Interviewer: The target is a DUF3836 domain-containing protein from Bacteroidaceae, and the binder is a nanobody. Residues are numbered sequentially along each chain shown.
Target sequence: MKATNLFKALAFSVLTLVSALNTEAKAQDNFITNDEVKNNLVVSRTIYKLDGNYLHNHIRYEFAYDEQNRLICKTANKWDGTSDKWEPYFQMTYRYEAGEIIMNYARWNESNHSYSKDMQQSVYALDEDNTPVVCQTVDKTVSMAEHK
Starting nanobody: QVQLQESGGGLVQPGGSLRLSCAASGLTSRIAAMGWFRQAPGKEREFVAMIYWKVGTTDYADSVKGRFTISRDNGKNTVYLQMDSLKPEDTAVYYCAALTNPLLSPHDEFEYDSWGQGTQVTVSS

Co-folded model of the target and the binder:
Amino acid sequence: MKATNLFKALAFSVLTLVSALNTEAKAQDNFITNDEVKNNLVVSRTIYKLDGNYLHNHIRYEFAYDEQNRLICKTANKWDGTSDKWEPYFQMTYRYEAGEIIMNYARWNESNHSYSKDMQQSVYALDEDNTPVVCQTVDKTVSMAEHK
Amino acid sequence: QVQLQESGGGLVQPGGSLRLSCAASGLTSRIAAMGWFRQAPGKEREFVAMIYWKVGTTDYADSVKGRFTISRDNGKNTVYLQMDSLKPEDTAVYYCAALTNPLLSPHDEFEYDSWGQGTQVTVSS
């Protein structure tokens, strides 16, 4: 990803982030992105909202990879300025099967302190060029309810 | 590089309908999903609807389920948002967006790599 490579070059510190504008396309100009990189993999991404000369926490992603350096988990947290805490937002998980990639998306549910059972599952088949395409989407809550 | 142009915004009374269009050009063979987002004055931009490009699967924000329908033209690189039973709370600038990495979430605005300029929808009596 072109923008991700640029971020790796520019965004290793808060001072670097403040001094460099994020030039990738976005509908709002008031956001600044900072990536943490380990072993050439982005392990954390923080998005700040710029308000005058001040950066405010907004969204933070944490990334986990398998032994083959493939993305297996993306966890998103959103900043709550009232409590000064990062709160869970959503989680995506990825499984790699022969010829398929299975993605699950789940939103955080505050009332039971867990990621929602209303997860959306997407199954990506690989085309002839090993490019993922979305083959189907399943509402995991409905499927789980039918099994019980 | 995907370029997006929205159209179809305007002024409408509560209970009315509008249909937004978003025409995509450039490297459109790379599109994995398209989305609609909206931003009301003084609010953060929020997810409205998404469609997976090849399979046509859709999802909606809870606030618009049953009232809004996202669709695509089979012969064109155009996505639509049919908005019915409009309420004053739907007043916002509506943005079309394209996502070209199929492993990213089409519900997450910060994963979209191409954005339109926006079209104003105003619901007022």
How does the starting design sit?

Designer: Mostly through CDR3. Binder Phe110 packs on target Phe31, Ile47, His58 and Ile59, while Leu103 packs on Ile101, Tyr124 and Pro132 and its backbone hydrogen-bonds to Tyr94. Asp108 hydrogen-bonds to target Tyr61, and Glu111 forms a salt bridge with Lys74. From CDR2, Tyr52 packs on target Val134. All of this is modelled: the poses and the verdicts on each design are computer predictions, and no experiment stands behind them.

Interviewer: The first design carries A33V/H107F, one replacement in CDR1 and one in CDR3. How does it fare?

Designer: It is a better predicted binder than the start and becomes the incumbent. His107 packs on target Tyr105; Phe107 packs on Gln120 instead, in a shifted pose. Residue 33 has no steady target contact before or after. Pro102 loses its packing on Tyr124. Phenylalanine's greater hydrophobicity may help, but the pair was tested together.

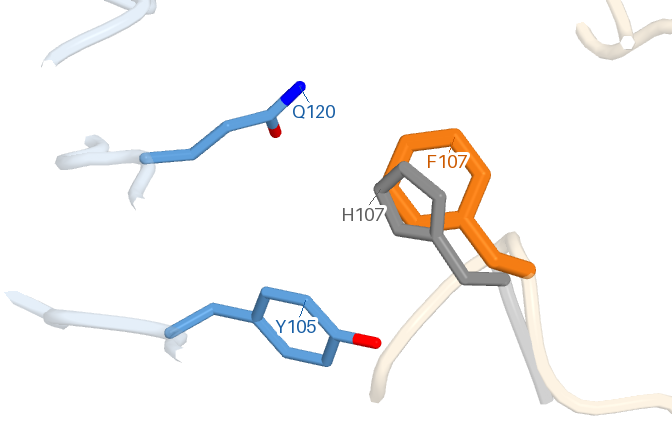
H107F in close-up, with the old side chain gray, the new one orange, and target Tyr105 and Gln120 blue. Only one of the repeated predictions is pictured each time, with dashes for its possible hydrogen bonds; the text goes by what most predictions agree on, which may be fewer bonds.

Interviewer: Next, three CDR3 replacements: L103I/L104G/D113S.

Designer: This design is predicted to bind more tightly than the incumbent, and replaces it. Ile103 keeps the backbone hydrogen bond to target Tyr94 and the packing on Tyr124 and Pro132, trading Ile101 for Tyr94. Position 104 makes only slight contact either way, and 113 none. Binder Asp108 gains a salt bridge with Lys74, while Pro102 loses a backbone hydrogen bond to Tyr124. The new pairing of opposite charges is a plausible contributor, though no single replacement can be credited.

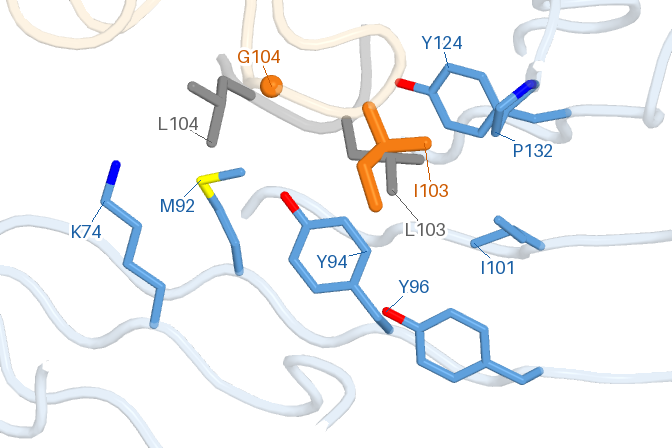
L103I and L104G near target Tyr94, Tyr124 and Pro132.

Interviewer: Now Y52F/F110L, touching CDR2 and CDR3.

Designer: In silico it underperforms the incumbent by a wide margin, so the incumbent stays. Tyr52 had hydrogen-bonded to target Ser122 and packed on Val134; Phe52 packs on Met103 and Tyr105 in a different pose. Leu110 keeps only Phe31 of the four residues Phe110 packed on. Phenylalanine lacks tyrosine's hydroxyl and leucine is not aromatic, so either change could contribute.

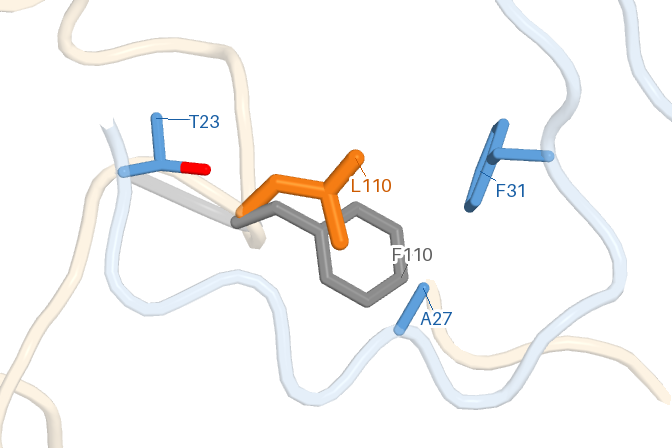
F110L near target Ala27 and Phe31, with the old binder laid onto the new pose.

Interviewer: What about I103L/F110V, both in CDR3?

Designer: Predicted to be strongly deleterious; the incumbent holds. Leu103 keeps its backbone hydrogen bond to target Tyr94 and adds one to Lys74, but no longer packs on Tyr124. Val110 is left with Phe31 alone, and Asp108 loses its salt bridge with Lys74. Valine is probably too small to replace phenylalanine's broad contact.

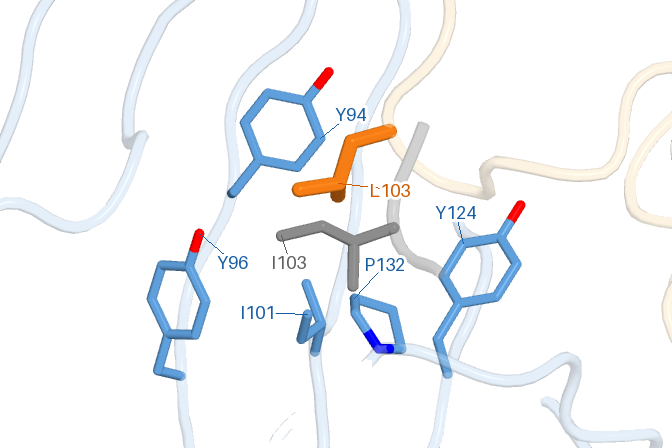
I103L near target Tyr94, Tyr124 and Pro132.

Interviewer: Then Y52I/S105A, again against the same incumbent.

Designer: A poorer predicted binder, and not carried forward. Ile52 only grazes target Ser122 and Cys135, losing tyrosine's hydrogen bond and its packing on Val134. Ala105 packs on Phe90 as well as Met92, where Ser105 had Met92 only. Pro102 regains both its packing on and its backbone hydrogen bond to Tyr124, while Ile103 swaps Tyr124 for Ile101. Isoleucine's inability to hydrogen-bond through its side chain is a likely part of the cost.

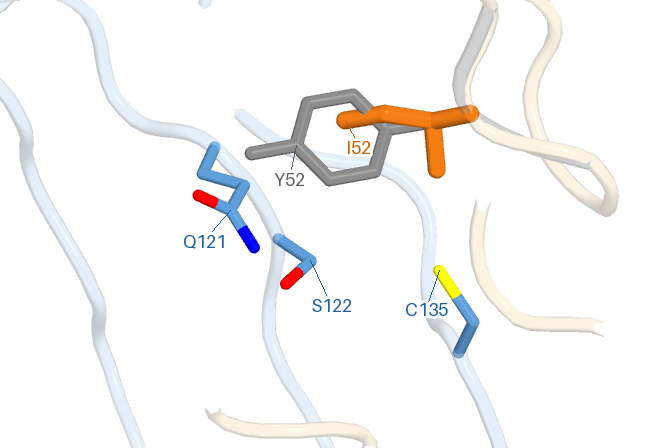
Y52I near target Ser122 and Cys135, with the old binder laid onto the new pose.

Interviewer: The next design has G104T/S105D, neighbors in CDR3.

Designer: It is expected to be a much weaker binder, so the incumbent is unchanged. Thr104 touches target Lys74, Met92, Tyr94 and Tyr124 only slightly, and Asp105 still packs on Met92. Asp108 loses its packing on Phe90. A negative charge set against hydrophobic Met92 may be unfavorable, but the contacts hardly account for so large a drop.

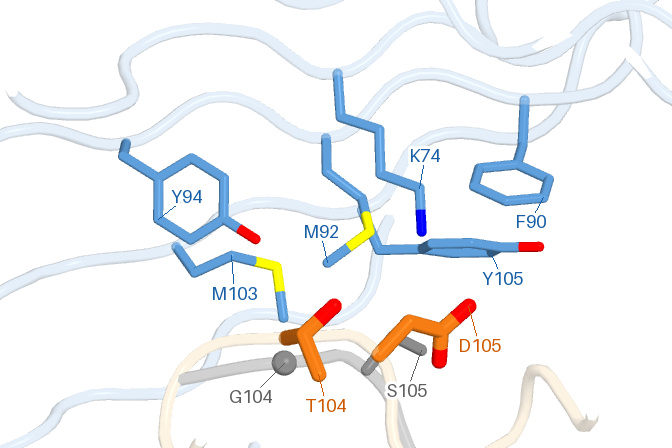
G104T and S105D near target Lys74, Met92 and Tyr94.

Interviewer: And S105A/E111D?

Designer: That one outperforms the incumbent in silico and takes its place. Ala105 packs on target Met92 as Ser105 did, and Asp111 preserves the salt bridge with Lys74. With a shift in pose, Phe107 gives up Gln120 and gains Phe90 and Met92. Alanine is less polar than serine, which may suit this hydrophobic patch.

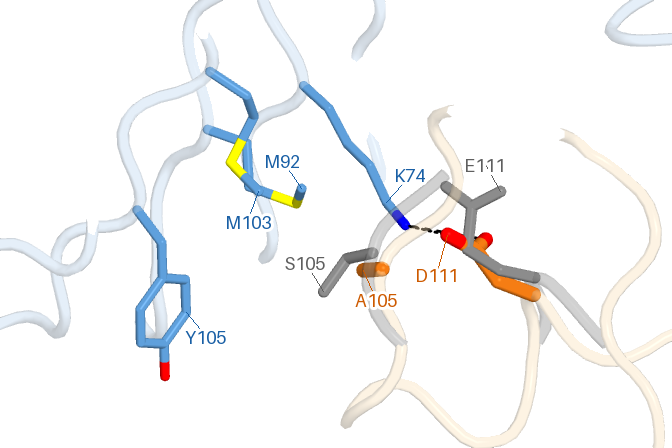
S105A and E111D near target Met92 and Lys74.

Interviewer: Now T100R/E109P, two more CDR3 replacements.

Designer: Predicted to be beneficial, and it becomes the incumbent. Arg100 makes no steady target contact, as with Thr100. Pro109 lightly touches target Gln28, where Glu109 had no steady contact; Arg45 and Phe110 both gain packing on Gln28. Proline's rigidity might help hold the loop, but the contacts don't settle that.

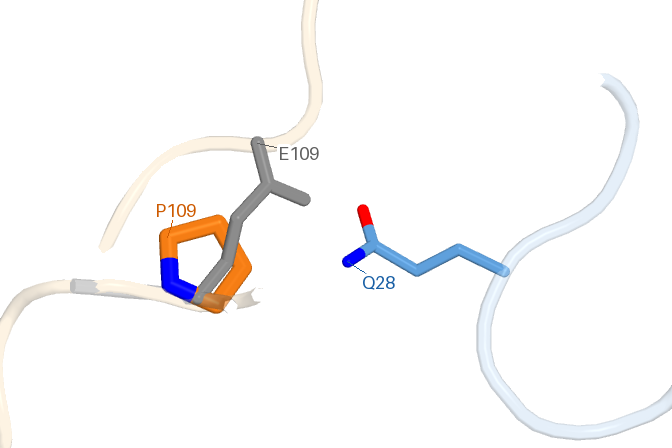
E109P beside target Gln28.

Interviewer: Next is A105R/F107Y.

Designer: Predicted to be neutral: about level with the incumbent, which remains in place. Arg105 packs on target Met92 and Tyr105 and hydrogen-bonds to Gln120. Tyr107, however, only brushes Gln120, whereas Phe107 packed on Phe90, Met92 and Tyr105. The shifted pose also loses the Glu44 salt bridge with Lys78 and hydrogen bonds from Arg45 to Ala27's backbone and from Asp59 to Gln120. New polar contacts may offset these losses.

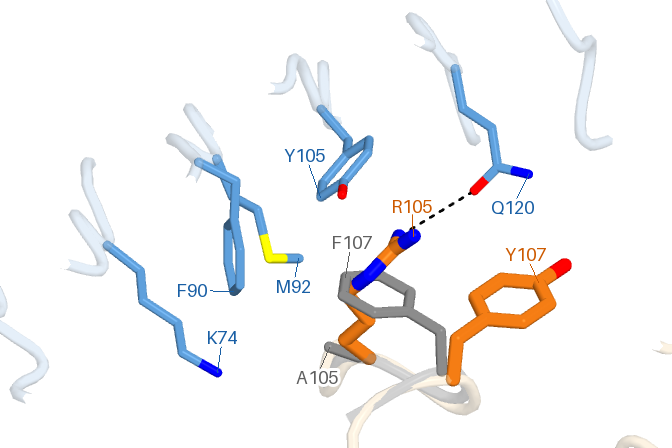
A105R and F107Y near target Met92, Tyr105 and Gln120.

Interviewer: I103V/G104M comes next. What changes?

Designer: It is predicted to bind more weakly, leaving the incumbent in place. Val103 keeps every listed contact of Ile103: the backbone hydrogen bond to target Tyr94 and the packing on Tyr94, Tyr124 and Pro132. Met104 makes slight contact with Leu71, Lys74, Met92 and Tyr94, and Pro102 gains a backbone hydrogen bond to Tyr124. The contacts don't explain the decline; methionine's bulk in place of glycine is one possibility.

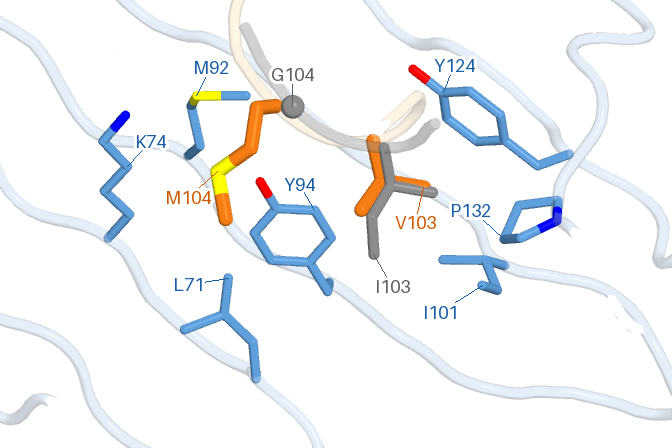
I103V and G104M near target Met92, Tyr94 and Tyr124.

Interviewer: How about P102K/P109N?

Designer: A far poorer predicted binder, so the incumbent stands. Lys102 packs on target Asn130 instead of Pro132. Asn109 does gain a hydrogen bond to Gln28, yet Ile103 loses Tyr124 and Asp59 loses its hydrogen bond to Gln120. Tyr52 moves from Val134 to Tyr124 and Pro132, and Lys54 adds packing on Thr131. A charged lysine is probably a poor substitute for proline against hydrophobic Pro132.

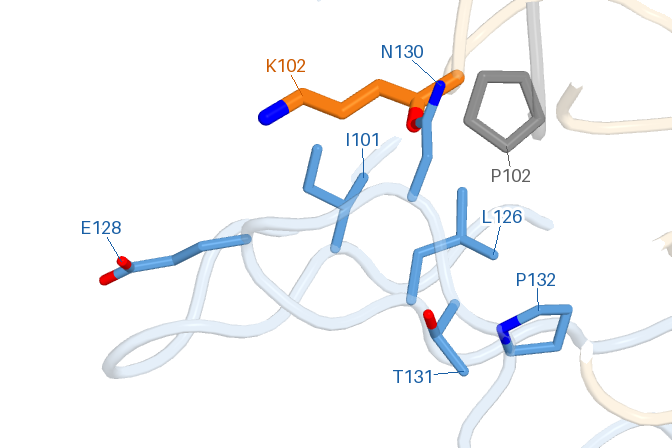
P102K near target Asn130 and Pro132.

Interviewer: Then a triple, I103F/D108V/F110Y.

Designer: The prediction is much weaker binding, and the incumbent keeps its place. Phe103 packs on target Leu71, Tyr94 and Ile101, losing Tyr124 and Pro132, though its backbone bonds to both Lys74 and Tyr94. Val108 packs on Tyr61 and Phe90 but loses Asp108's hydrogen bond to Tyr61 and salt bridge with Lys74. Tyr110 keeps Phe31 and Ile47, gains Ala25 and Thr33, and loses Gln28, His58, Ile59 and Tyr61. Valine cannot supply aspartate's charge, a likely part of the penalty.

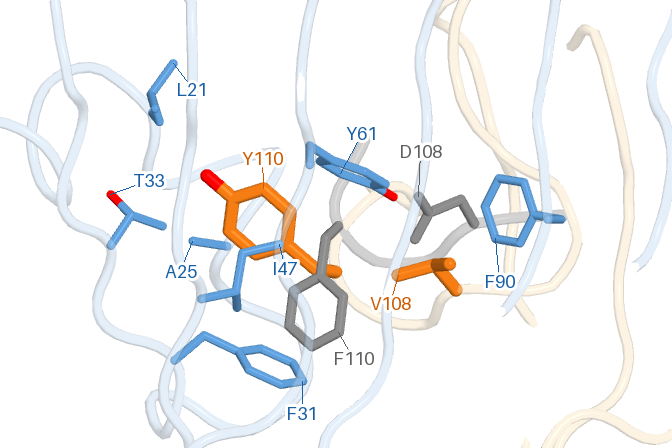
D108V and F110Y near target Phe31, Ile47, Tyr61 and Phe90.

Interviewer: K54Q/P109Q pairs CDR2 with CDR3. The result?

Designer: Strongly deleterious, by prediction; nothing is carried forward. Lys54 forms a salt bridge with target Asp127, while Gln54 merely skims Val133 and Val134. Gln109 loses even the light touch on Gln28. Tyr52 gains a hydrogen bond to Ser122, but Phe110 loses Gln28 and Tyr61, and Trp115 loses Ala27. Uncharged glutamine cannot replace the salt bridge, which plausibly matters here.

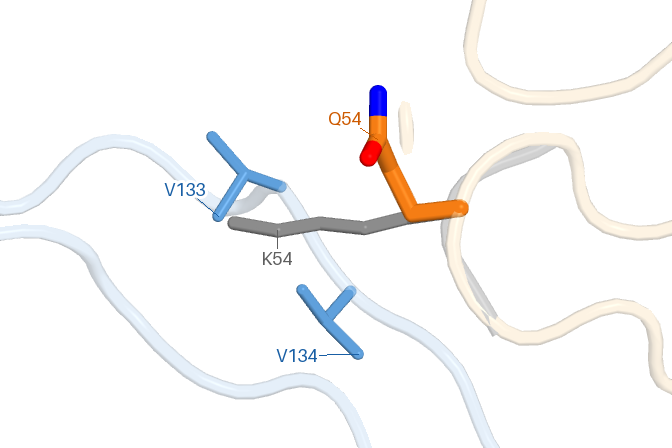
K54Q near target Val133 and Val134, with the old binder laid onto the new pose.

Interviewer: Next, Y52E/I103T/A105Y.

Designer: It trails the incumbent badly in silico and is set aside. Glu52 keeps the hydrogen bond to target Tyr124 but loses Val134. Thr103 retains the backbone bond to Tyr94, yet packs on Tyr94 alone, without Tyr124 or Pro132. Tyr105 packs on Met92 and Tyr105, while Phe107 loses Phe90 and Tyr105. Replacing hydrophobic isoleucine with more polar threonine may weaken that packing, among other effects.

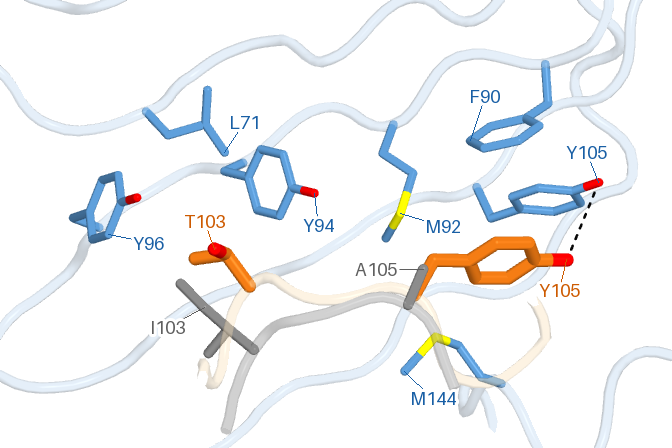
I103T and A105Y near target Met92, Tyr94 and Tyr105.

Interviewer: And Y52R/P102F?

Designer: A weaker binder is expected here, and the incumbent is retained. Arg52 hydrogen-bonds to target Tyr124 and packs on Tyr124 and Cys135, but not Val134. Phe102 packs widely, on Ile101, Tyr124, Leu126 and Pro132, and adds a backbone hydrogen bond to Tyr124. Against that, Ile103 loses Tyr124 and Pro132, and Lys54 loses its salt bridge with Asp127. Bulky phenylalanine may be displacing its neighbor from shared contacts.

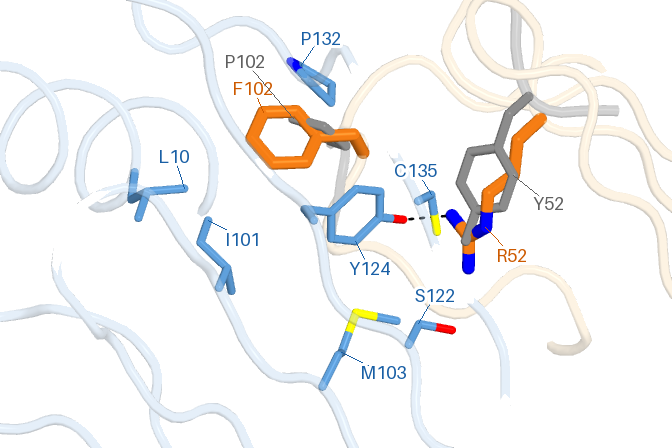
Y52R and P102F near target Tyr124, Pro132 and Cys135.

Interviewer: What does P109N/F110H do?

Designer: It underperforms in silico, so the incumbent is unchanged. Asn109 has no steady target contact. His110 packs on target Phe31, Ile47 and His58 and hydrogen-bonds to His58, but loses Gln28, Ile59 and Tyr61. Arg45 and Asp59 lose their hydrogen bonds, and Trp115 loses Ala27. The more polar histidine is probably less suited to this largely hydrophobic site.

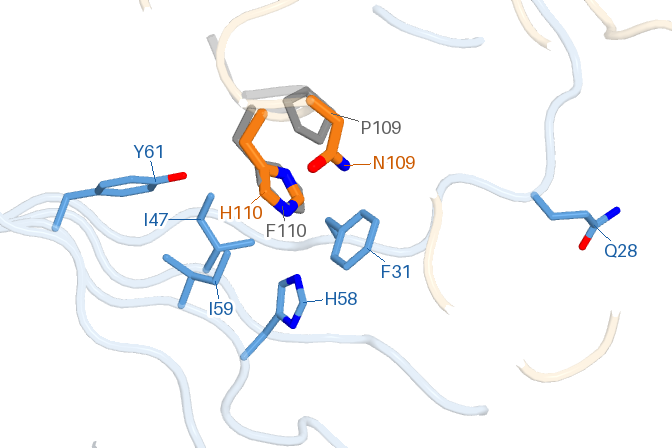
P109N and F110H near target Gln28, Phe31, His58 and Tyr61.

Interviewer: So which design ends up on top?

Designer: The one carrying T100R/E109P on top of the earlier accepted replacements. It is predicted to be far better than the start.
Best design: QVQLQESGGGLVQPGGSLRLSCAASGLTSRIAVMGWFRQAPGKEREFVAMIYWKVGTTDYADSVKGRFTISRDNGKNTVYLQMDSLKPEDTAVYYCAALRNPIGAPFDPFDYSSWGQGTQVTVSS

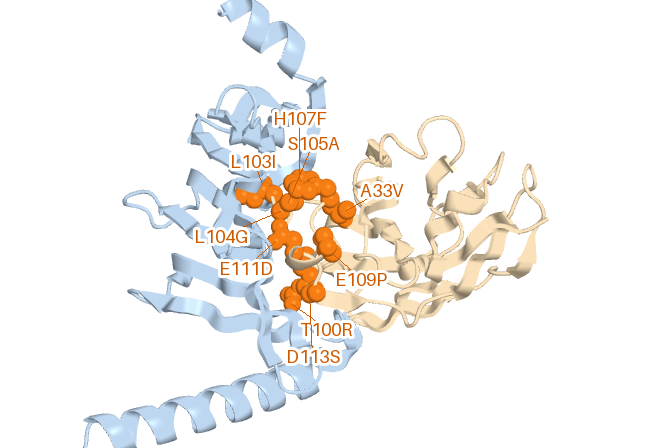
The whole complex, with the target pale blue, the binder pale orange, and side chains that differ from the start shown as orange spheres.

Interviewer: What, then, does this target want from a binder?

Designer: The predictions favor a hydrophobic CDR3 anchored by a few charges. At 110 they favor phenylalanine, set among target Phe31, Ile47, His58 and Ile59; leucine, valine, tyrosine and histidine all appear in poorer designs. At 103, isoleucine looks best, against Tyr94, Tyr124 and Pro132. At 52, tyrosine combines a hydrogen bond with packing on Val134, and none of its four substitutes comes through in a better design.

Small, uncharged alanine suits 105 beside Met92; aspartate is best avoided, though arginine paired with F107Y is neutral. Phenylalanine serves well at 107. Glycine at 104 and proline at 102 and 109 are also favored. For charge, keep an acid at 108 and 111 facing Lys74, and lysine at 54 facing Asp127.

The doubt is that every design combines replacements, so these are patterns rather than isolated effects. Contact lists can mislead too: I103V keeps its contacts within a poorer design, and A105R/F107Y loses several without falling behind.